The target is the self-incompatibility protein S1-like from Cornus florida.

Target sequence: MNELLLVESIVIARVQVLMINDIPDLTPVTFHCQSQGRDLGVRNVPTNGPVEWYMDIYNTKNEAAYCDLRYRDLHGSLDIYETKRDYRTGRCRNNQCLWSVRKDGLYLYNKKADIYEFQFGWEVNQ

Starting nanobody, numbered sequentially along the chain: DVQLQESGGGLVQAGGSLRLSCAASGSVSSFYSMGWWRQAPGKEREFVARISRSGSTLLADSVKGRFTISIDSAENTLALQMNRLKPEDTAVYYCFARRARIYWGQGTQVTVSS

Co-folded model of the target and the binder:
Amino acid sequence: MNELLLVESIVIARVQVLMINDIPDLTPVTFHCQSQGRDLGVRNVPTNGPVEWYMDIYNTKNEAAYCDLRYRDLHGSLDIYETKRDYRTGRCRNNQCLWSVRKDGLYLYNKKADIYEFQFGWEVNQ
Amino acid sequence: DVQLQESGGGLVQAGGSLRLSCAASGSVSSFYSMGWWRQAPGKEREFVARISRSGSTLLADSVKGRFTISIDSAENTLALQMNRLKPEDTAVYYCFARRARIYWGQGTQVTVSS
């Protein structure tokens, strides 16, 4: 090997991340997300409202999106998307990561089983 | 996939009534919930009302006592009965349906003149 190899990043998928406030309450959920290093801003999302964006997934990178959520005296902080966990294992099938924000926590849609599955419980605000 | 079509919008005098309908291409019983949002010119969409599969309803404070949401399973439609309309109710009204995703209609204009 006598040549310097350049590793080029190419987009191998475009993934939809969608989070819906499914809490049956007029109190909004506050979303503050960062995706692939970009701050998406603070959103106060009423019941049944969505938060949505797209991520370009590269062959050479482990992409991530992180969200801080608040609802009344509850909060949650989690990686809402990560390439190794969600893309490479097929957890977010058909390039869609669909989340349901509920009173007892956050659920991720399992397309194969056609059901939302519990992933993360709220913590009391401290 | 799921298509939603609103109807029943129009021009009405303050104090009047309108009934909006939303036809769904899929069975209304297959959704977690259905409902209505609205958007006034230059403003963000705002929640109006929602009805769950079990019949439980939630209405925005600004419309409680004036608006009623219902599902007619036999006609496969969602309805919003709007009474005692005010000029501030002027908006485009969007039907939504919630399954794994959320689906939106194209909207119907409601204009309330004083």

All structures and outcomes here are computed predictions, with no measurements of binding behind them.

The first trial makes the replacements L59V/R98K/I102T in the binder. L59 grazes target L26, and I102 rests on target I20. R98 lies against target I20 and Y116, forms a salt bridge with D22 and hydrogen-bonds to Y116. The modelled interface deteriorates sharply, so the starting design remains the running best. The variant cannot be placed reliably. Lysine may fail to reproduce arginine's network, although the other replacements could also be responsible.

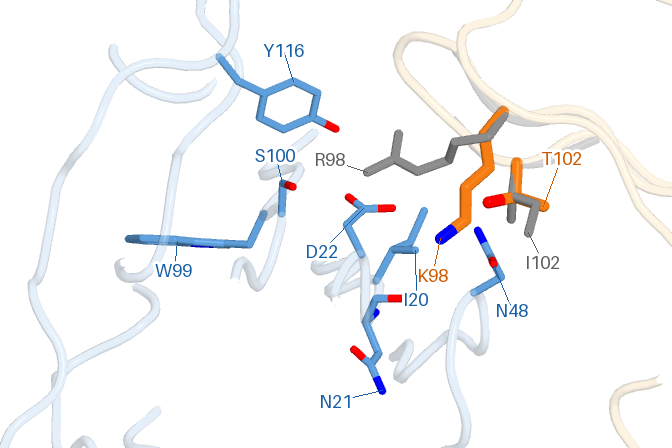
R98K/I102T is overlaid on the earlier pose near target I20, D22 and Y116, with old side chains gray, new ones orange and target residues blue. Each close-up shows one of several predicted models, with close polar atoms joined by dashes; some don't hold up in repeat predictions, and the text doesn't count them.

Trial 2 makes S33V/S52E/R101G. S33 brushes target N48, S52 has no lasting contact, and R101 skims target I20, Q96 and L98. The modelled interface improves, and this variant becomes the running best. The new residues touch the target only lightly, but binder R50 gains hydrogen bonds to target T47 and N48, while binder Y32 leaves target Y116. The benefit may therefore be indirect.

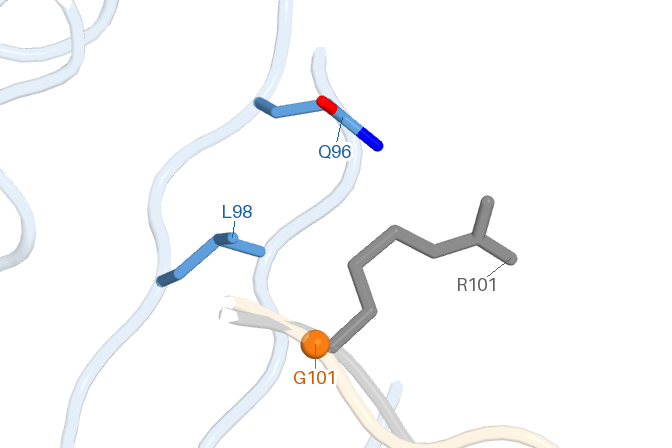
R101G is shown with target Q96 and L98.

Trial 3 introduces E52A/R98H/A100P. Binder E52 grazes target P24, R98 retains its original partners, and A100 rests on target Y109 with a backbone hydrogen bond to Y116. Here the modelled interface deteriorates. H98 hydrogen-bonds to target D22 and Y116 but makes no salt bridge. P100, which has no amide hydrogen, loses the backbone bond, and binder R50 loses its hydrogen bonds too. These polar losses probably outweigh the added packing.

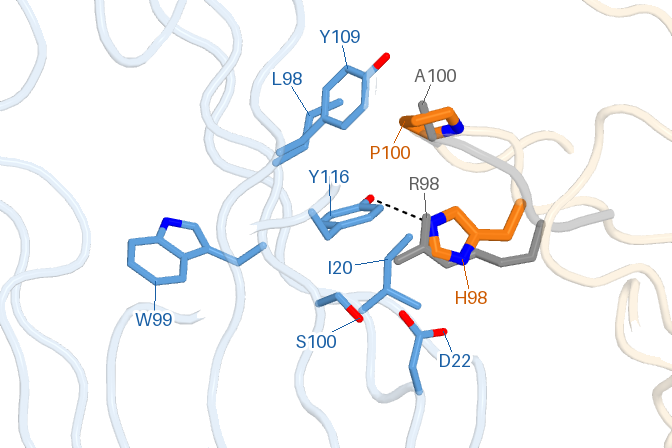
R98H/A100P appears beside target D22, Y109 and Y116.

Trial 4 tests R50G/L58F/G101D. R50 contacts target P24, T47 and N48, L58 covers the target loop P24, D25 and L26, and G101 brushes target I20. The modelled interface deteriorates greatly. Glycine gives up R50's bonds, and F58 contacts target P24 and T47 but misses D25 and L26. D101 hydrogen-bonds to target Q16 and Q96, yet sits near the negatively charged target E52. Both lost contacts and repulsion may contribute.

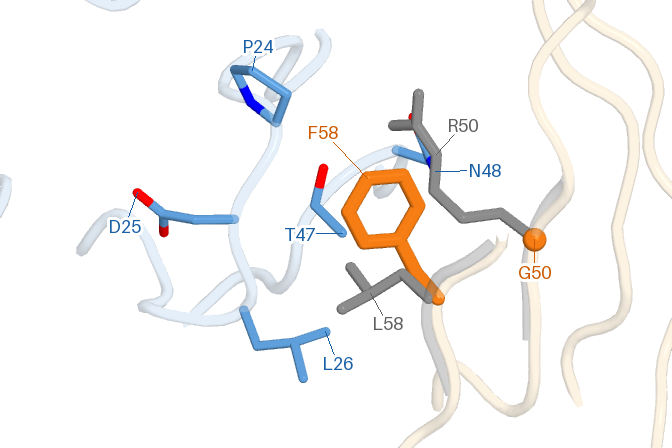
R50G/L58F is shown with target P24, L26, T47 and N48, the old binder overlaid on the new pose.

In trial 5, L58R/F96L changes the leucine on that target loop and a phenylalanine lying against target N48. A severe deterioration of the modelled interface follows, leaving no dependable pose. A long, charged side chain may suit the leucine's site poorly, but its effect is not isolated.

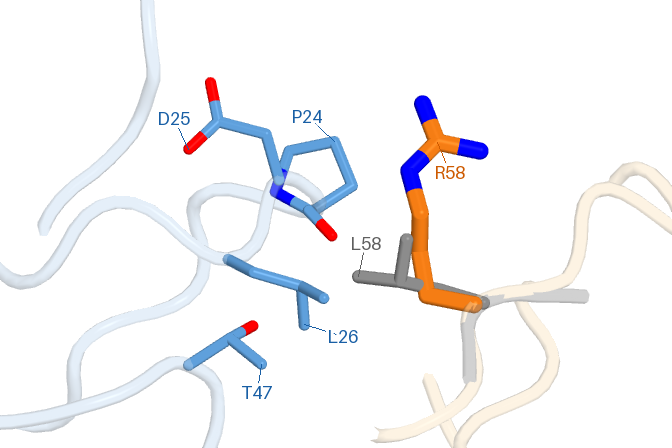
L58R is drawn with target P24, D25, L26 and T47.

Trial 6, R50K/L59M/R98K, alters the arginine bonded to target T47 and N48, the leucine grazing target L26, and the arginine paired with target D22. The modelled interface deteriorates sharply, and the binder's position becomes uncertain. Lysine preserves charge, so arginine's flat, hydrogen-bonding guanidinium group may be what is missed.

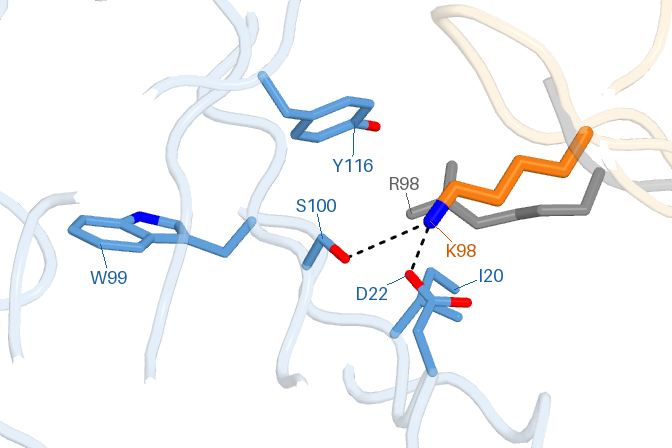
R98K appears with target I20, D22 and Y116.

Trial 7 makes E52Y alone, at a CDR2 residue that just reaches target P24. The modelled interface deteriorates greatly, with no trustworthy pose to inspect. Added bulk or lost charge could matter, but glutamate's faint contact does not explain so large an effect.

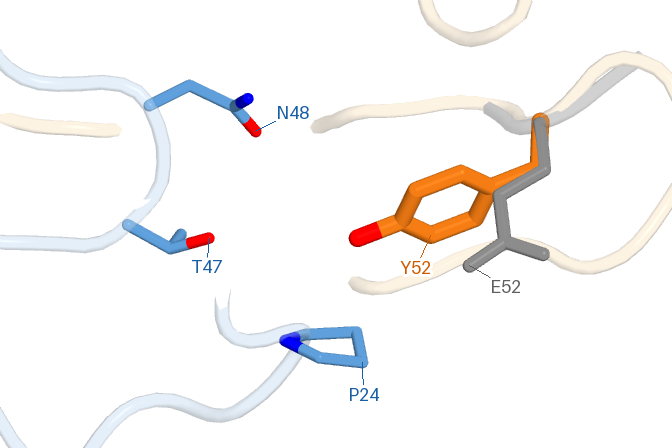
E52Y is overlaid on the earlier pose near target P24, T47 and N48.

Trial 8 combines L58Y/L59F/F96S, at residues touching the target's P24 loop, L26 and N48, respectively. The result is a large deterioration of the modelled interface. Y58 holds only target P24, and F59 remains peripheral. S96 hydrogen-bonds to target N48, while binder R50 lets go of it. Reduced coverage of the loop is a plausible cost.

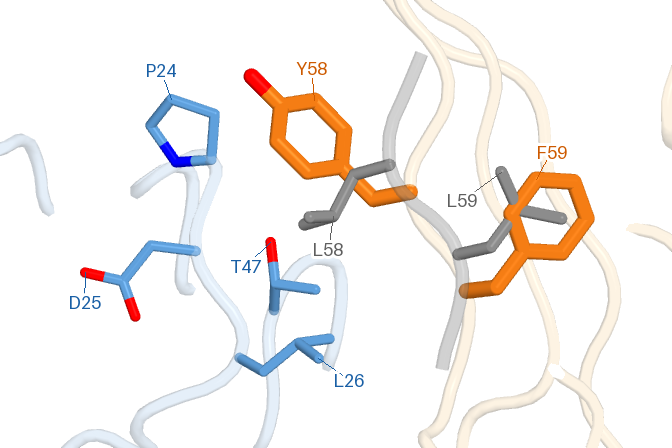
L58Y/L59F is shown beside target P24, D25, L26 and T47.

Trial 9 applies F96S by itself, removing the ring that lies against target N48. The modelled interface improves, and S96 joins the running best. Serine hydrogen-bonds to N48, and the binder's framework residues W37, F47 and W104 gain packing on target N48, P46 and P50, respectively. A small polar residue apparently lets the surfaces settle closer. This also points to the replacements at 58 and 59 as the liability in trial 8.

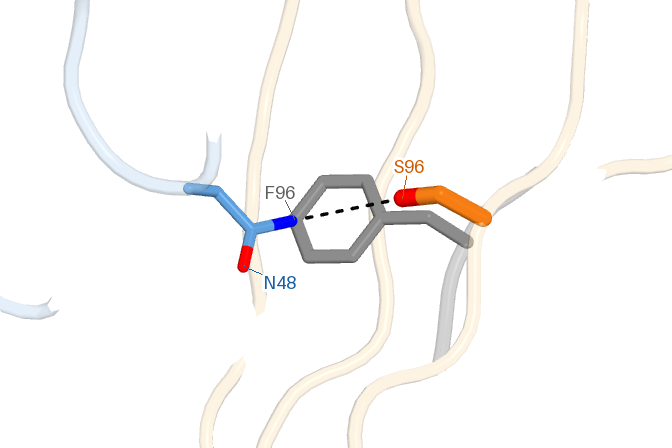
F96S is drawn with target N48.

Trial 10 makes E52Y/R53K in CDR2, where E52 skims target P24 and R53 has no persistent partner. The modelled interface deteriorates steeply. Y52 now lies against target P24, binder R50 loses that contact, and K53 stays unengaged. Tyrosine may disturb its neighbour, though this exchange hardly accounts for the size of the loss.

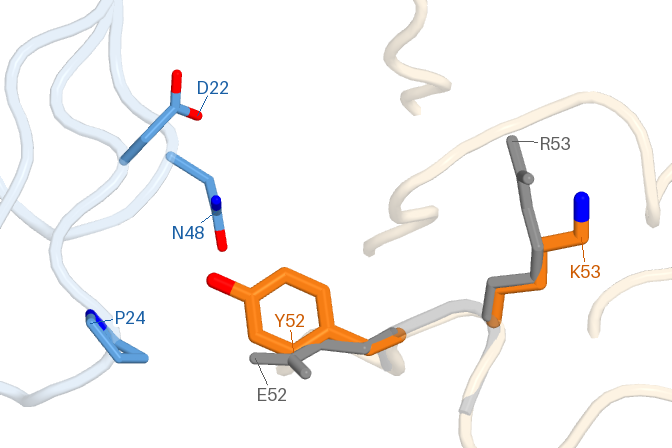
E52Y/R53K appears near target D22, P24 and N48.

Trial 11, Y32F/E52Y, changes a CDR1 tyrosine without stable contacts and the same glutamate beside target P24. The modelled interface deteriorates heavily, and no reliable pose emerges. E52Y is the likelier cause, since it is damaging on its own.

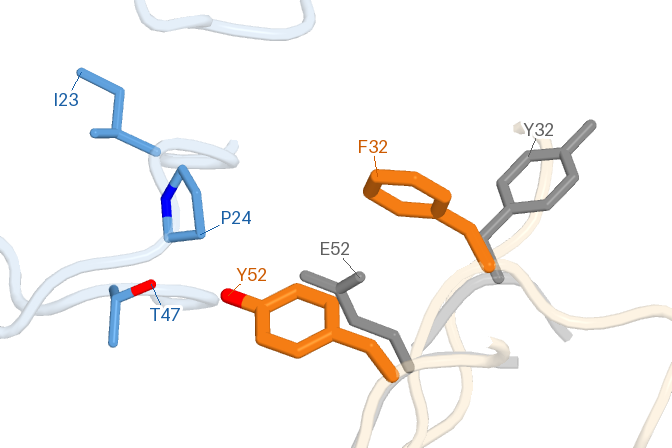
Y32F/E52Y is shown with target I23, P24 and T47.

Trial 12 introduces R50Y/I102Y. At this stage R50 rests on target P24 and hydrogen-bonds to T47, while I102 lies on target L18 and I20. The modelled interface improves, and both tyrosines pass into the running best. Y50 sits against target T47 and N48. Y102 keeps isoleucine's partners, reaches target N48 and P50, and hydrogen-bonds to the backbone and side chain of N48. Its broad ring and hydroxyl seem well suited to this partly hydrophobic, partly polar patch, although Y50 may share the credit. The gain comes despite R98's packing and A100's backbone bond being lost at target Y116.

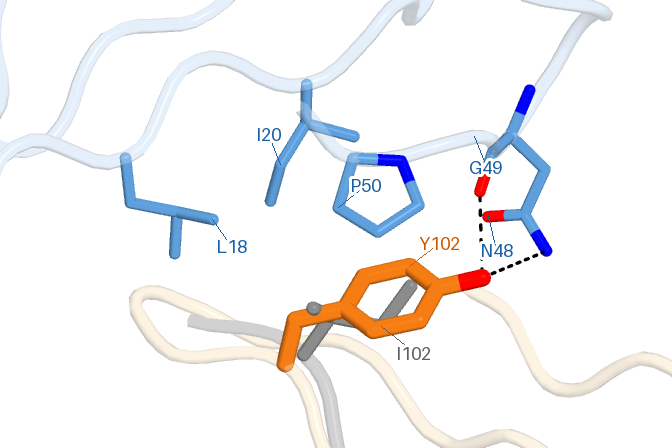
I102Y is drawn among target L18, I20, N48 and P50.

Trial 13 tests L59A/A100Y/Y102L. L59 brushes target L26, A100 rests on target Y109, and Y102 spans the patch just described. This time the modelled interface deteriorates. A59 remains marginal, and Y100 keeps target Y109 while restoring the backbone bond to Y116. L102, however, touches only target P50. Losing tyrosine's reach and hydroxyl is the likely cost, even though binder S96 regains a bond to target N48.

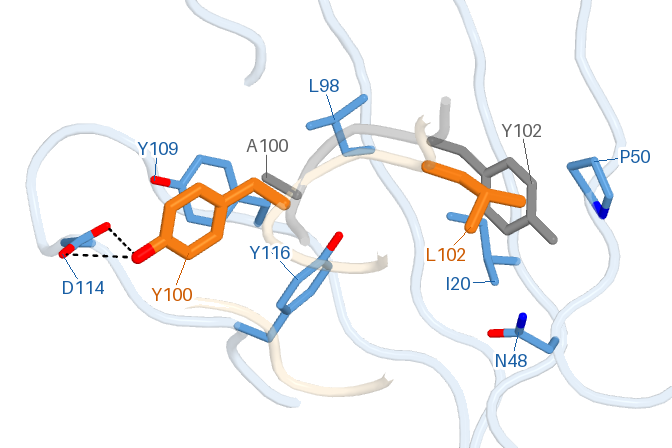
A100Y/Y102L appears with target N48, P50, Y109 and Y116.

In trial 14, E52L/A100G replaces the glutamate near target P24 and the alanine on target Y109. The modelled interface deteriorates sharply. The binder shifts, L52 grazes target N48, and G100 trades its packing for a backbone bond to target Y116. Binder R45 gains a salt bridge to target E52, but binder W37 and F47 lose some established contacts. Disturbed framework packing may explain the result, with neither replacement singled out.

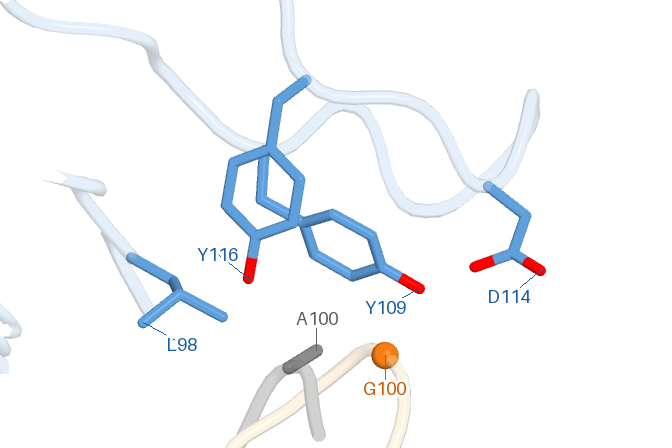
A100G is shown beside target Y109, D114 and Y116.

Trial 15 makes G101Y, at a CDR3 glycine lightly touching target L18 and I20. A large deterioration of the modelled interface results. Y101 lies against target L18 and E52 and hydrogen-bonds to the latter. The pose shifts, however, pulling binder W37 off target P46 and G49, and binder F47 off P46. The ring probably wins local contacts at the expense of the overall fit.

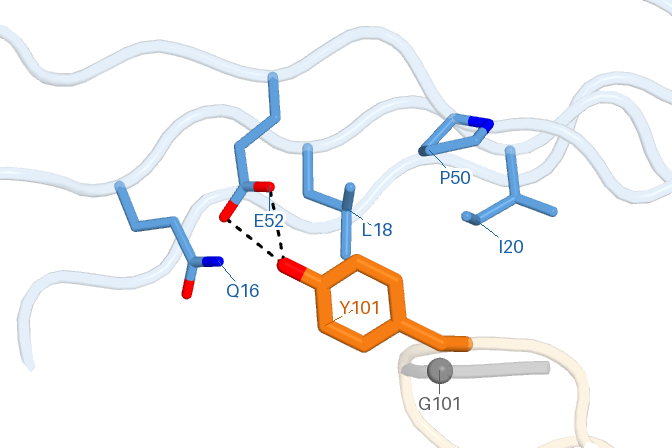
G101Y is drawn with target L18, I20 and E52, the old binder overlaid on the new pose.

Trial 16 makes V33A/Y102I. V33 brushes target N48, while Y102 bonds to it and covers target L18, I20 and P50. The modelled interface deteriorates. A33 has no lasting contact, and I102 keeps only target I20 and P50. Binder A100 recovers its backbone bond to target Y116, which apparently cannot compensate. Together with trial 13, this suggests that Y102 matters, although neither trial isolates it.

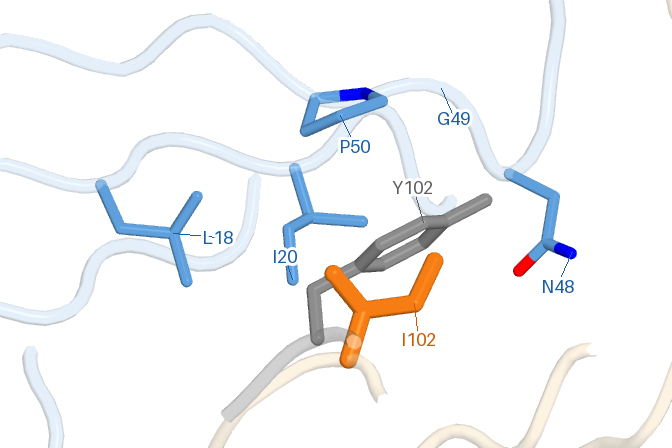
Y102I appears with target L18, I20, N48 and P50.

The best design overall comes from trial 12 and carries S33V/R50Y/S52E/F96S/R101G/I102Y. Its modelled interface improves greatly on the starting one and is predicted with confidence.

Final sequence: DVQLQESGGGLVQAGGSLRLSCAASGSVSSFYVMGWWRQAPGKEREFVAYIERSGSTLLADSVKGRFTISIDSAENTLALQMNRLKPEDTAVYYCSARRAGYYWGQGTQVTVSS

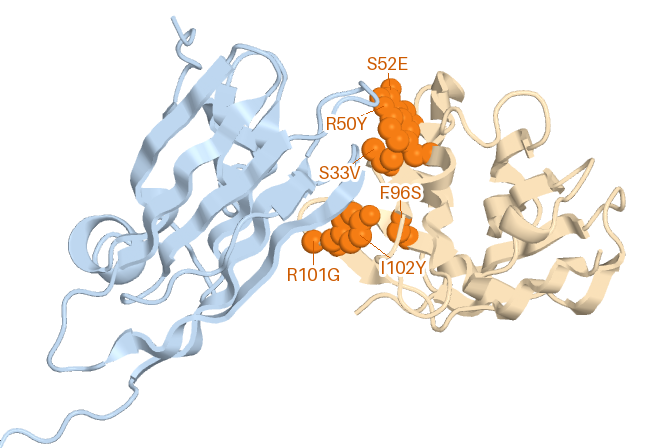
The final complex shows the target in pale blue and the binder in pale orange, with side chains that differ from the start as orange spheres.

The predictions favor a binder that surrounds the target's P46 to P50 stretch with aromatic side chains, here W37, F47, Y50, Y102 and W104. Tyrosine suits position 102 because it can cover target L18 and I20 while hydrogen-bonding to N48, and a small serine at 96 appears to let the framework close in. On either side, binder L58 covers the target's P24 loop, R98 links target I20, D22 and Y116, and A100 rests on target Y109. The predictions also favor keeping binder E52 and G101, where tyrosine alone is very damaging despite how little the existing residues touch. With less certainty, because the replacements come in combinations, they disfavor lysine or histidine at 98, aromatic residues or arginine at 58, proline or glycine at 100, and aliphatic residues in place of Y102.